User: The target is a DUF1653 domain-containing protein from Faecalibaculum rodentium: MSCIGFDTLHIGGQYRHFKGDVYTVIGAANDVDDMNSPLVVYMDASGILWARRLSDFMSEVDREKYPDADQDTRFKYIGERVEAV

The starting antibody Fv is: VH: QVQLQQSGGGLVQPGGSMKIFCAASGFTFSDVDMDWVRQSPEKGLEWVAEIETESHSSETYYAESVKGRFTITRDDSKSRMSLQMNSLRAEDTGIYYCSGFRDGHSYWGQGTTVTVSS VL: DIQLTQTPLSLPVSLGDQASISCRSSQSRTYNGRPATAHWYLQKPGQSPKLLIYKTDNRASGVPDRFSGSGSGTDFTLKISSVEAEDLGVYFCSQTGSDITFGGGTKLEIK

A model of the two together, with the target as the first chain:
């Protein structure tokens, strides 16, 4: 798995998880205990923040388990967040 | 030999809680995403919950019918997973199977009966 | 959500007959040229389900070659070329995409 770095992560963008839920990426964070493995911070529809490794966030769907997934990446960029009013 | 050994289950009143367990042997449990699938005469086979491997942060997923009431967890050091079931309803009655799939190999436990009845 | 409809609900056969079981999905999950797939399980009396066919036409380990799967789009078929006594039970199809669903089952039974 290659780490592409922050220039491929759309901060403030909306991403669809392959199971269907939509998240907004809030930012990326360094891990002071592992500076080679940064974290992505993202927000669910309820406003709760989550974190996972950038390498995992950017990884592909496991086609042995999920052969009919309708996206290739675990999180797919689907555009910038549209302000809901 | 490859085995998923289930335990727990039994009779519980509506609104009650129960925890069921699945212990693995004969394969590398930590490499396998794990699922709970239940079976009833009325609904047949129904997927209930999934927990992914640690490489995907052990992320959990739930069927809409159980979301907020059930919690799936795994302990890879003990090759075990569990399902905590809260606020149980009559429609949760069934046989619960733990299951996994990796590289063309399918793993199923023997089933655990959960009965939700007054 | 994908719904899977199996036909027939019950399939009486004589030993040695060919058997054919159908599974229809409510929509195709073709993506990027990847055809939609289905999986097949057998549940023998008193046992848990066992995988027979995965990704439409791949036999699971230890499954005899009298079992074959086919299909595309929304229509999938399991065939048994010559039914044996150990083949009796309930057959389920399933599909895995963003959701995981099972068909209602087909009981294979002796006449």
């Amino acid at each position: 798995m290659s780490c592409i770095g922050f220039d491929t992560l759309h901060i403030g963008g909306q991403y669809r998880h392959f199971k269907g839920d939509v998240y907004t990426v809030i930012g990326a964070a360094n891990d002071v205990d592992d500076m080679n493995s940064p974290l992505v911070v993202y927000m669910d529809a309820s406003g709760i923040l989550w974190a996972r490794r950038l390498s995992d966030f950017m990884s592909e769907v496991d086609r042995e388990k999920y052969p009919d997934a309708d996206q290739d990446t675990r999180f797919k960029y689907i555009g910038e967040r549209v302000e809901a009013v | 030999q490859v085995q998923l050994q289930q335990s727990g289950g039994g009779l519980v009143q509506p609104g009650g809680s129960m925890k069921i367990f699945c212990a693995a042997s004969g394969f590398t449990f930590s490499d396998v995403d794990m699922d709970w699938v239940r079976q009833s005469p009325e609904k047949g086979l129904e997927w209930v919950a999934e927990i992914e491997t640690e490489s995907h942060s052990s992320e959990t997923y739930y069927a809409e019918s159980v979301k907020g009431r059930f919690t799936i967890t795994r302990d890879d050091s003990k090759s075990r997973m569990s399902l905590q079931m809260n606020s149980l309803r009559a429609e949760d009655t069934g046989i619960y199977y733990c299951s996994g799939f990796r590289d063309g190999h399918s793993y199923w436990g023997q089933g655990t009966t959960v009965t939700v009845s007054s | 959500d994908i719904q899977l409809t199996q036909t027939p609900l019950s399939l009486p056969v004589s030993l040695g007959d060919q058997a054919s079981i159908s599974c229809r999905s409510s929509q195709s999950r073709t993506y990027n040229g990847r055809p939609a797939t289905a999986h097949w399980y057998l549940q023998k009396p008193g046992q848990s389900p066992k995988l027979l066919i995965y990704k439409t036409d791949n036999r699971a380990s230890g499954v005899p070659d009298r079992f074959s799967g086919s299909g595309s789009g929304t229509d999938f078929t399991l065939k048994i070329s010559s039914v044996e006594a150990e083949d009796l039970g309930v057959y389920f199809c399933s599909q895995t995409g963003s959701d995981i669903t099972f068909g209602g089952g087909t009981k294979l039974e002796i006449k």

Where do they meet?

Reply: Mainly at the target's charged R63 to R74 loop, with H17, K19, R52 and D56 contributing. Structures and binding changes alike come from computer prediction, not measurement. Numbering is sequential along each chain, and substitutions are made on the running best, initially this Fv.

User: VL R29 and Y31 in CDR-L1 rest against target D68 and D70/Q71 respectively, and VL T96 in CDR-L3 against target Y66. Does VL R29->N/Y31->I/T96->I weaken binding?

Reply: No, predicted binding is about unchanged. VL N29 loses contact, while I31 meets target D68 and D70. VL I96 adds target P67 and retains a backbone hydrogen bond to D68, so gains may offset losses.

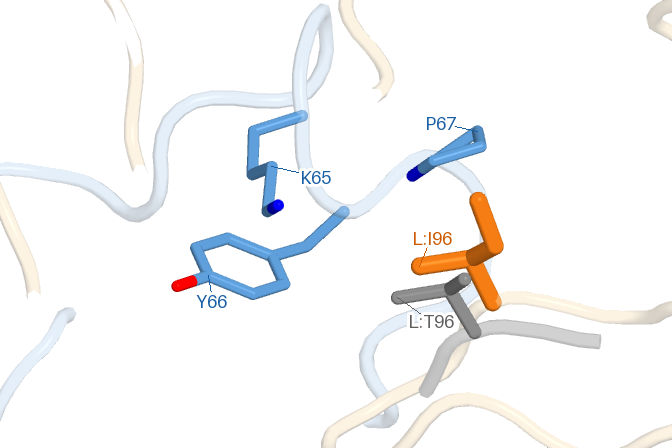
VL T96->I beside target K65, Y66 and P67, with the old side chain gray, the new orange and the target blue. Here and below, any dashes link polar atoms that lie close in one sampled model; the discussion ignores those that don't recur across predictions.

User: VH S55 in CDR-H2 grazes target D56, and VL H39 in CDR-L1 grazes target P67. Determine whether binding rises after VH S55->R/VL H39->E.

Reply: No, predicted binding falls sharply, and no reliable pose emerges. Either new charge could be responsible.

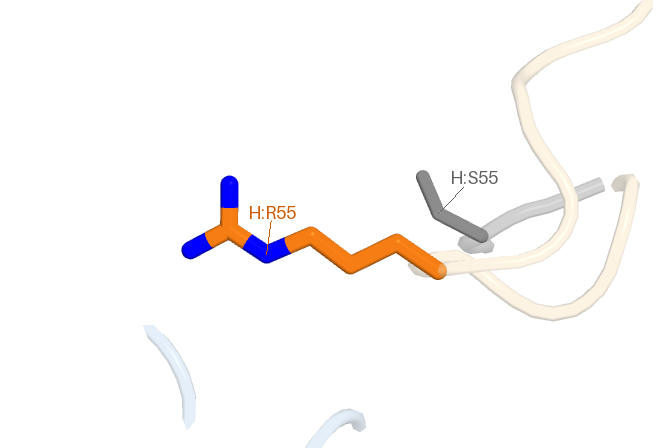
VH S55->R, with no target residue near enough to draw.

User: VH S55 still grazes target D56, VH G104 in CDR-H3 brushes target E64, and VL T30 in CDR-L1 has no lasting contact. How does VH S55->E/G104->K/VL T30->N affect recognition?

Reply: Predicted recognition improves, making this the running best. The three sites make no firmer contacts, though VL S98 gains a backbone hydrogen bond to target K19. Lysine may complement target E64, but the contacts leave the gain largely unexplained.

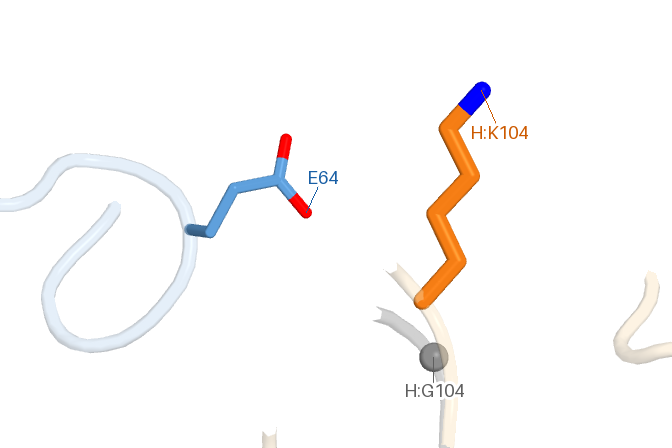
VH G104->K beside target E64.

User: In CDR-L3, VL G97 skims target Y66, D68 and A69, next to S98 and its bond to target K19. How would binding shift with VL G97->S/S98->T?

Reply: It would probably not shift, so the running best stands. VL S97 leans on target D68, and T98 keeps the bond while packing against target K19. Small polar side chains apparently fit.

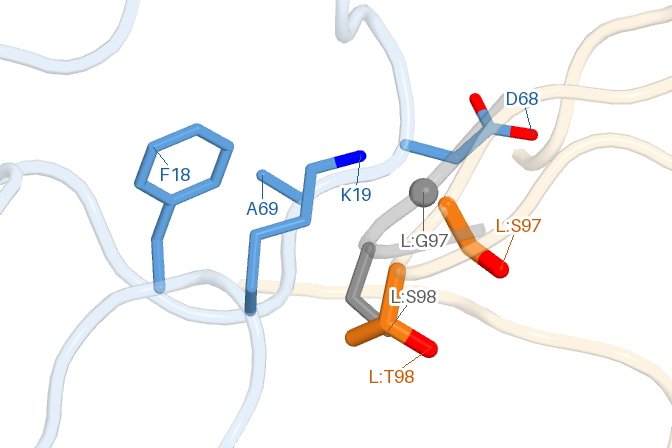
VL G97->S/S98->T near target F18, K19, D68 and A69.

User: VL T37 in CDR-L1 makes two hydrogen bonds to target D68, which VL Q95 in CDR-L3 only brushes. Does binding survive VL T37->M/Q95->P intact?

Reply: No, it is predicted to weaken greatly. Neither new residue holds contact, and VL T96 loses target Y66 and D68. Proline restricts the backbone and may distort CDR-L3, though methionine could contribute.

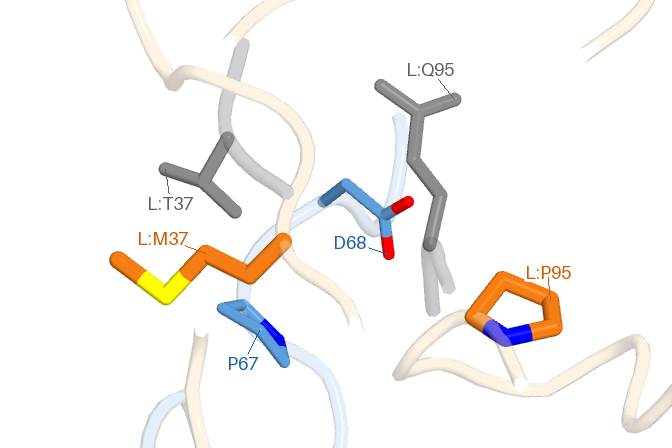
VL T37->M/Q95->P beside target P67 and D68.

User: In CDR-L1, VL R34 forms a salt bridge with target D72 while lying against like-charged R63, and VL A36 grazes target D68. Is VL R34->E/A36->L an improvement over the running best?

Reply: No, it is a large predicted step backward. VL E34 disengages, and L36 presses against target D68. Repulsion from target D72 or crowding by leucine could explain it.

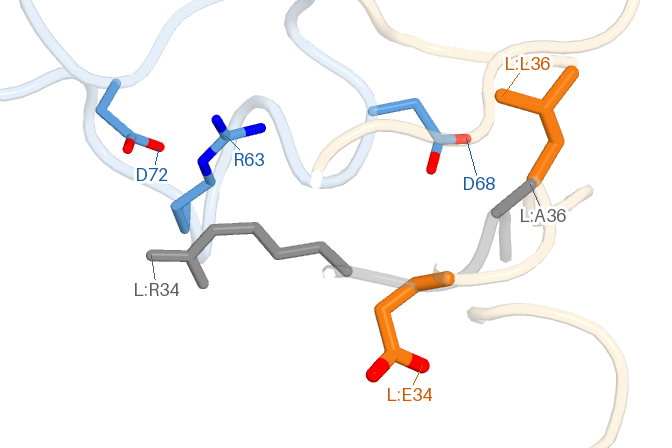
VL R34->E/A36->L near target R63, D68 and D72.

User: VL T37 hydrogen-bonds to target D68, and VL S98 to target K19. Does VL T37->Q/S98->G make a weaker binder?

Reply: No, modelled binding is essentially level, and the running best stays. VL Q37 packs against target P67, and both positions keep their backbone bonds, which probably makes the original hydroxyls dispensable.

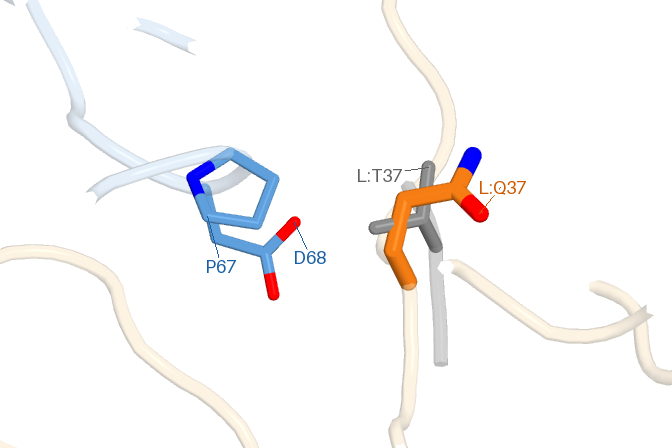
VL T37->Q beside target P67 and D68.

User: VH H56 in CDR-H2 packs against and hydrogen-bonds to target D56 and R74, while VH R102 in CDR-H3 skims target D62. Determine whether binding rises after VH H56->Y/R102->K.

Reply: No, it falls steeply in the prediction. VH Y56 retains only packing on target R74, and K102 makes no lasting contact. Histidine's compact ring can donate and accept hydrogen bonds, a role tyrosine seemingly cannot fill here.

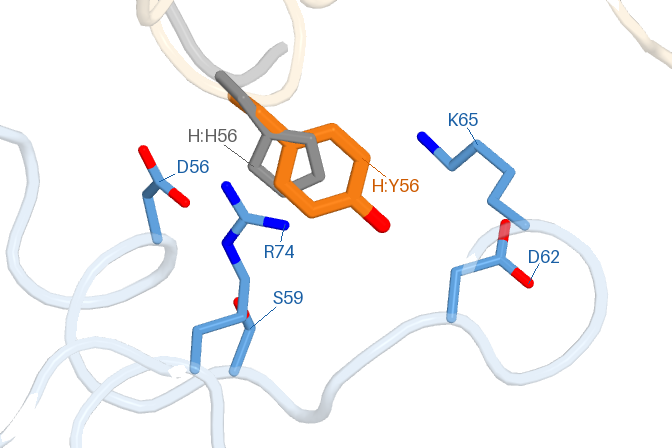
VH H56->Y among target D56, S59, D62, K65 and R74.

User: In CDR-H2, VH E50 pairs with target K19 and hydrogen-bonds to Y66, and VH E59 pairs with target R52. VL G97 skims the target loop. What does VH E50->G/E59->Q/VL G97->A do to recognition?

Reply: Predicted recognition suffers. VH G50 contacts nothing, Q59 keeps a hydrogen bond to target R52, and VL A97 meets target D68. Removing glutamate's several interactions at VH 50 is the likeliest cost.

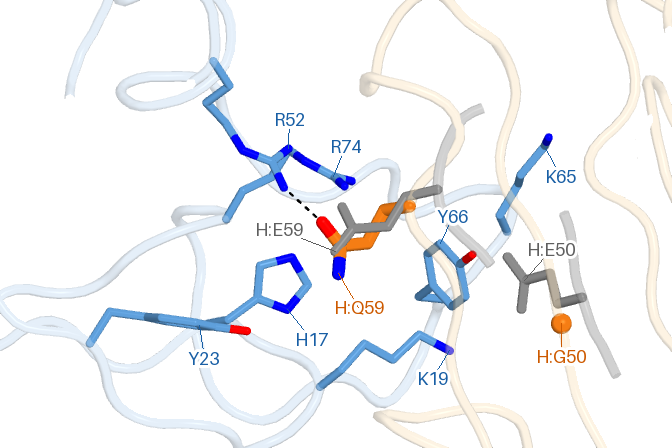
VH E50->G/E59->Q near target H17, K19, R52, Y66 and their neighbours.

User: VH E52 in CDR-H2 forms a salt bridge with target R74. VL T96 holds target Y66 and D68, which VL G97 skims. How would binding shift with VH E52->R/VL T96->V/G97->L?

Reply: It would likely weaken drastically, and the model finds no dependable pose. Arginine facing target R74 suggests repulsion, but no substitution is isolated.

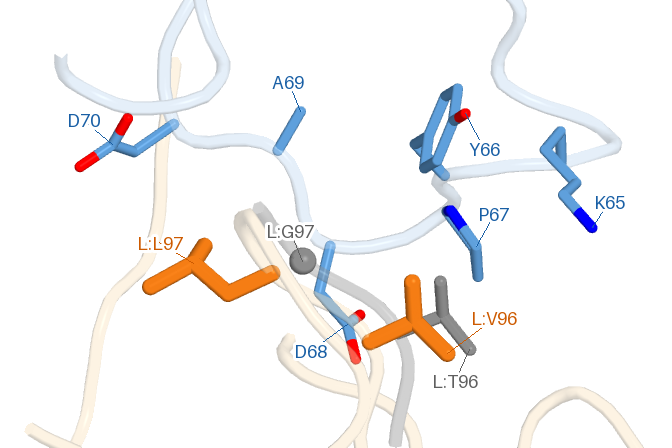
VL T96->V/G97->L beside target K65 through D70.

User: VH R102 grazes target D62, and VL T96 lies against target Y66, its backbone bonded to D68. Does binding survive VH R102->K/VL T96->V intact?

Reply: Yes, and it is predicted to improve, giving a new running best. VH K102 makes no lasting contact, while VL V96 retains both interactions. Valine is threonine's nonpolar look-alike and may suit the aromatic ring better, though either substitution could be helping. Their earlier partners now look responsible for those losses.

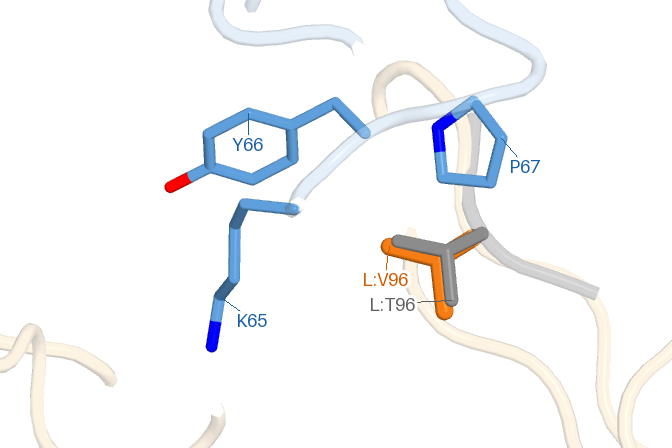
VL T96->V beside target K65, Y66 and P67.

User: VH F101 in CDR-H3 rests on target E64, VL R29 on target D68, and VL R34 pairs with target D72. Is VH F101->L/VL R29->Y/R34->T an improvement?

Reply: No, the prediction is a step backward. VL Y29 packs along target D68 to D70 and hydrogen-bonds to their backbone, but VL T34 loses contact and VH L101 scarcely reaches target E64. Those losses apparently outweigh the additions.

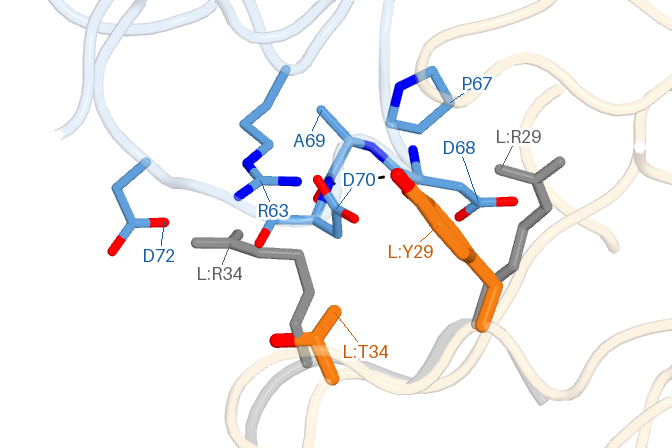
VL R29->Y/R34->T near target R63, P67 through D70, and D72.

User: VH E52 pairs with target R74, VH E55 brushes target D56, and VL Y31 covers target D70 to D72. Does VH E52->S/E55->Y/VL Y31->M weaken binding?

Reply: No, computed binding is about the same, and the running best remains. VH S52 loses the salt bridge, while VH Y55 and VL M31 touch the target only lightly. The lost contacts seem nonessential.

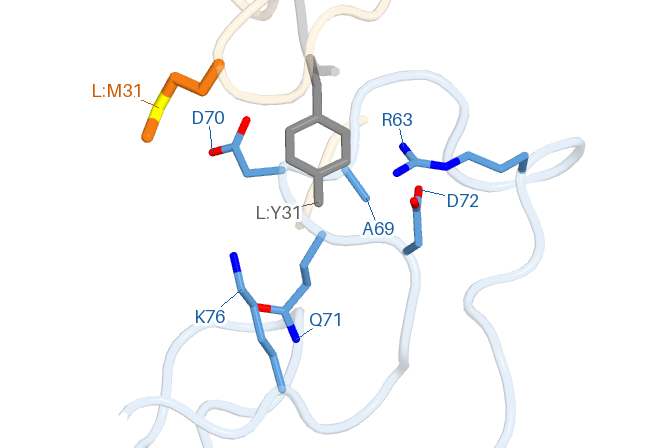
VL Y31->M near target R63, A69 through D72, and K76.

User: VH D35 in CDR-H1 forms a salt bridge with target K65, as VH E52 does with target R74. Determine whether binding rises after VH D35->F/E52->K.

Reply: No, predicted binding plunges, leaving no trustworthy pose. Since serine is tolerated at VH 52, the likelier problems are a positive charge there or an uncharged ring facing target K65.

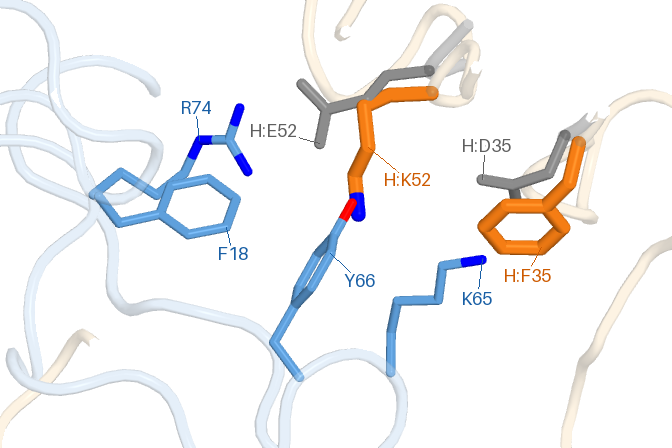
VH D35->F/E52->K laid onto the earlier design's pose, near target F18, K65, Y66 and R74.

User: VH D33 in CDR-H1 skims target K65 and Y66, VH D35 pairs with that lysine, and VL R29 rests on target D68. How does VH D33->E/D35->R/VL R29->W affect recognition?

Reply: Predicted recognition suffers badly. VH E33 packs against both target residues and hydrogen-bonds to Y66, but VH R35 loses the salt bridge and VL W29 loses contact. Reversing the charge opposite target K65 is the leading suspect.

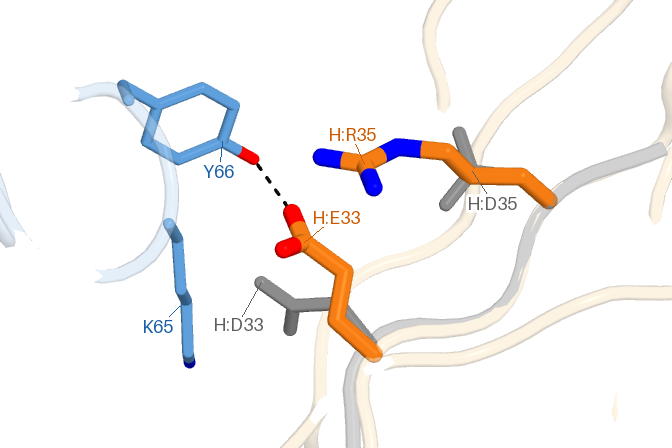
VH D33->E/D35->R beside target K65 and Y66.

User: VH D33 grazes target K65 and Y66, and VL G97 grazes target Y66, D68 and A69. How would binding shift with VH D33->S/VL G97->K?

Reply: It would probably strengthen, and this becomes the running best. VH S33 only brushes target K65, but VL K97 lies along target D68 and forms a salt bridge with D70. VH E54 also gains one with target R53. Lysine plausibly suits the acidic patch, though the credit cannot be separated.

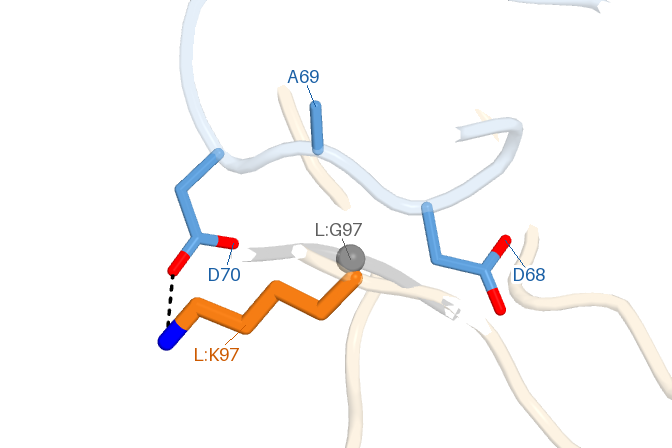
VL G97->K beside target D68, A69 and D70.

User: VH S57 in CDR-H2 skims target R52, R53 and D56, and VL T37 bonds twice to target D68. Does binding survive VH S57->G/VL T37->Q intact?

Reply: Yes, predicted binding holds level, so the running best stays. VL Q37 again keeps its backbone bond and adds target P67, while VH G57 grazes target R52. CDR-H2 trades bonds with target R53 for one with R52, perhaps an even exchange.

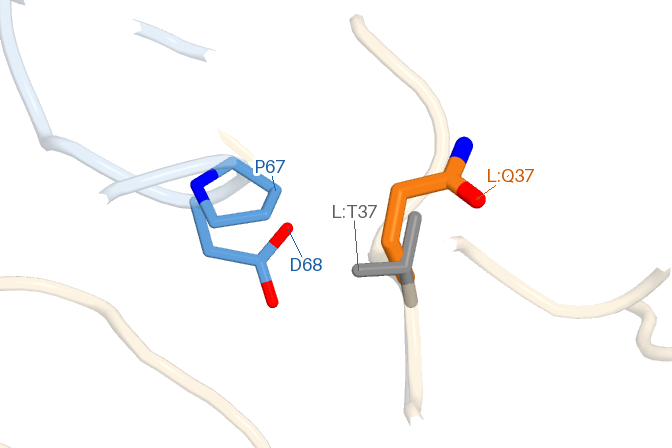
VL T37->Q next to target P67 and D68.

User: VH E59 pairs with target R52, VL R34 with target D72, and VL T37 hydrogen-bonds to target D68. Is VH E59->M/VL R34->M/T37->L an improvement?

Reply: No, it is predicted to be on par. Both salt bridges vanish, while VL L37 packs against target P67 and keeps the backbone bond. Either those bridges matter little or the new packing compensates.

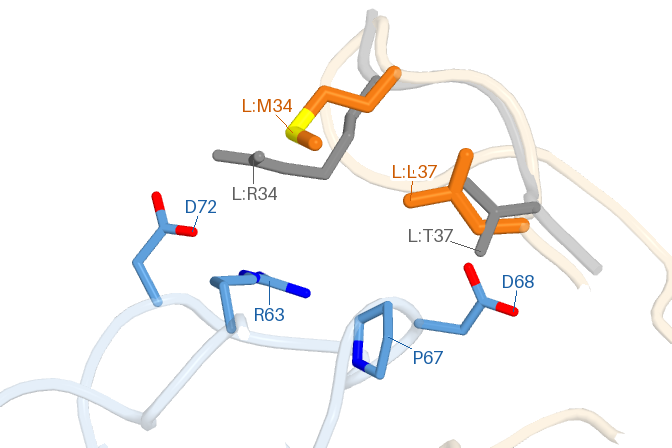
VL R34->M/T37->L near target R63, P67, D68 and D72.

User: Which design is best overall, and what does this target want?

Reply: The best carries VH D33->S/S55->E/R102->K/G104->K and VL T30->N/T96->V/G97->K, and is confidently modelled, with far better predicted binding than the start: VH: QVQLQQSGGGLVQPGGSMKIFCAASGFTFSDVSMDWVRQSPEKGLEWVAEIETEEHSSETYYAESVKGRFTITRDDSKSRMSLQMNSLRAEDTGIYYCSGFKDKHSYWGQGTTVTVSS VL: DIQLTQTPLSLPVSLGDQASISCRSSQSRNYNGRPATAHWYLQKPGQSPKLLIYKTDNRASGVPDRFSGSGSGTDFTLKISSVEAEDLGVYFCSQVKSDITFGGGTKLEIK

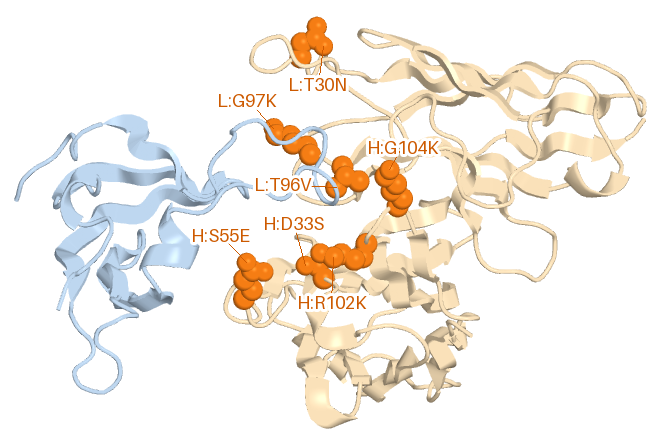
The final complex, target pale blue and binder pale orange, with side chains differing from the start as orange spheres.

Although substitutions always come in groups, the predictions favor acids at VH 35 and 50 facing target K65 and K19, and histidine at VH 56 between target D56 and R74. They also favor keeping VH F101 against target E64, with valine at VL 96 against target Y66 and lysine at VL 97 reaching target D70.

Backbone bonds from VL 37 and 96 to target D68 persist through several side chain changes, and VH 52, VH 59 and VL 34 can accept certain neutral residues. The predictions argue against positive charge at VH 35 or 52, an acid at VL 34, and proline at VL 95.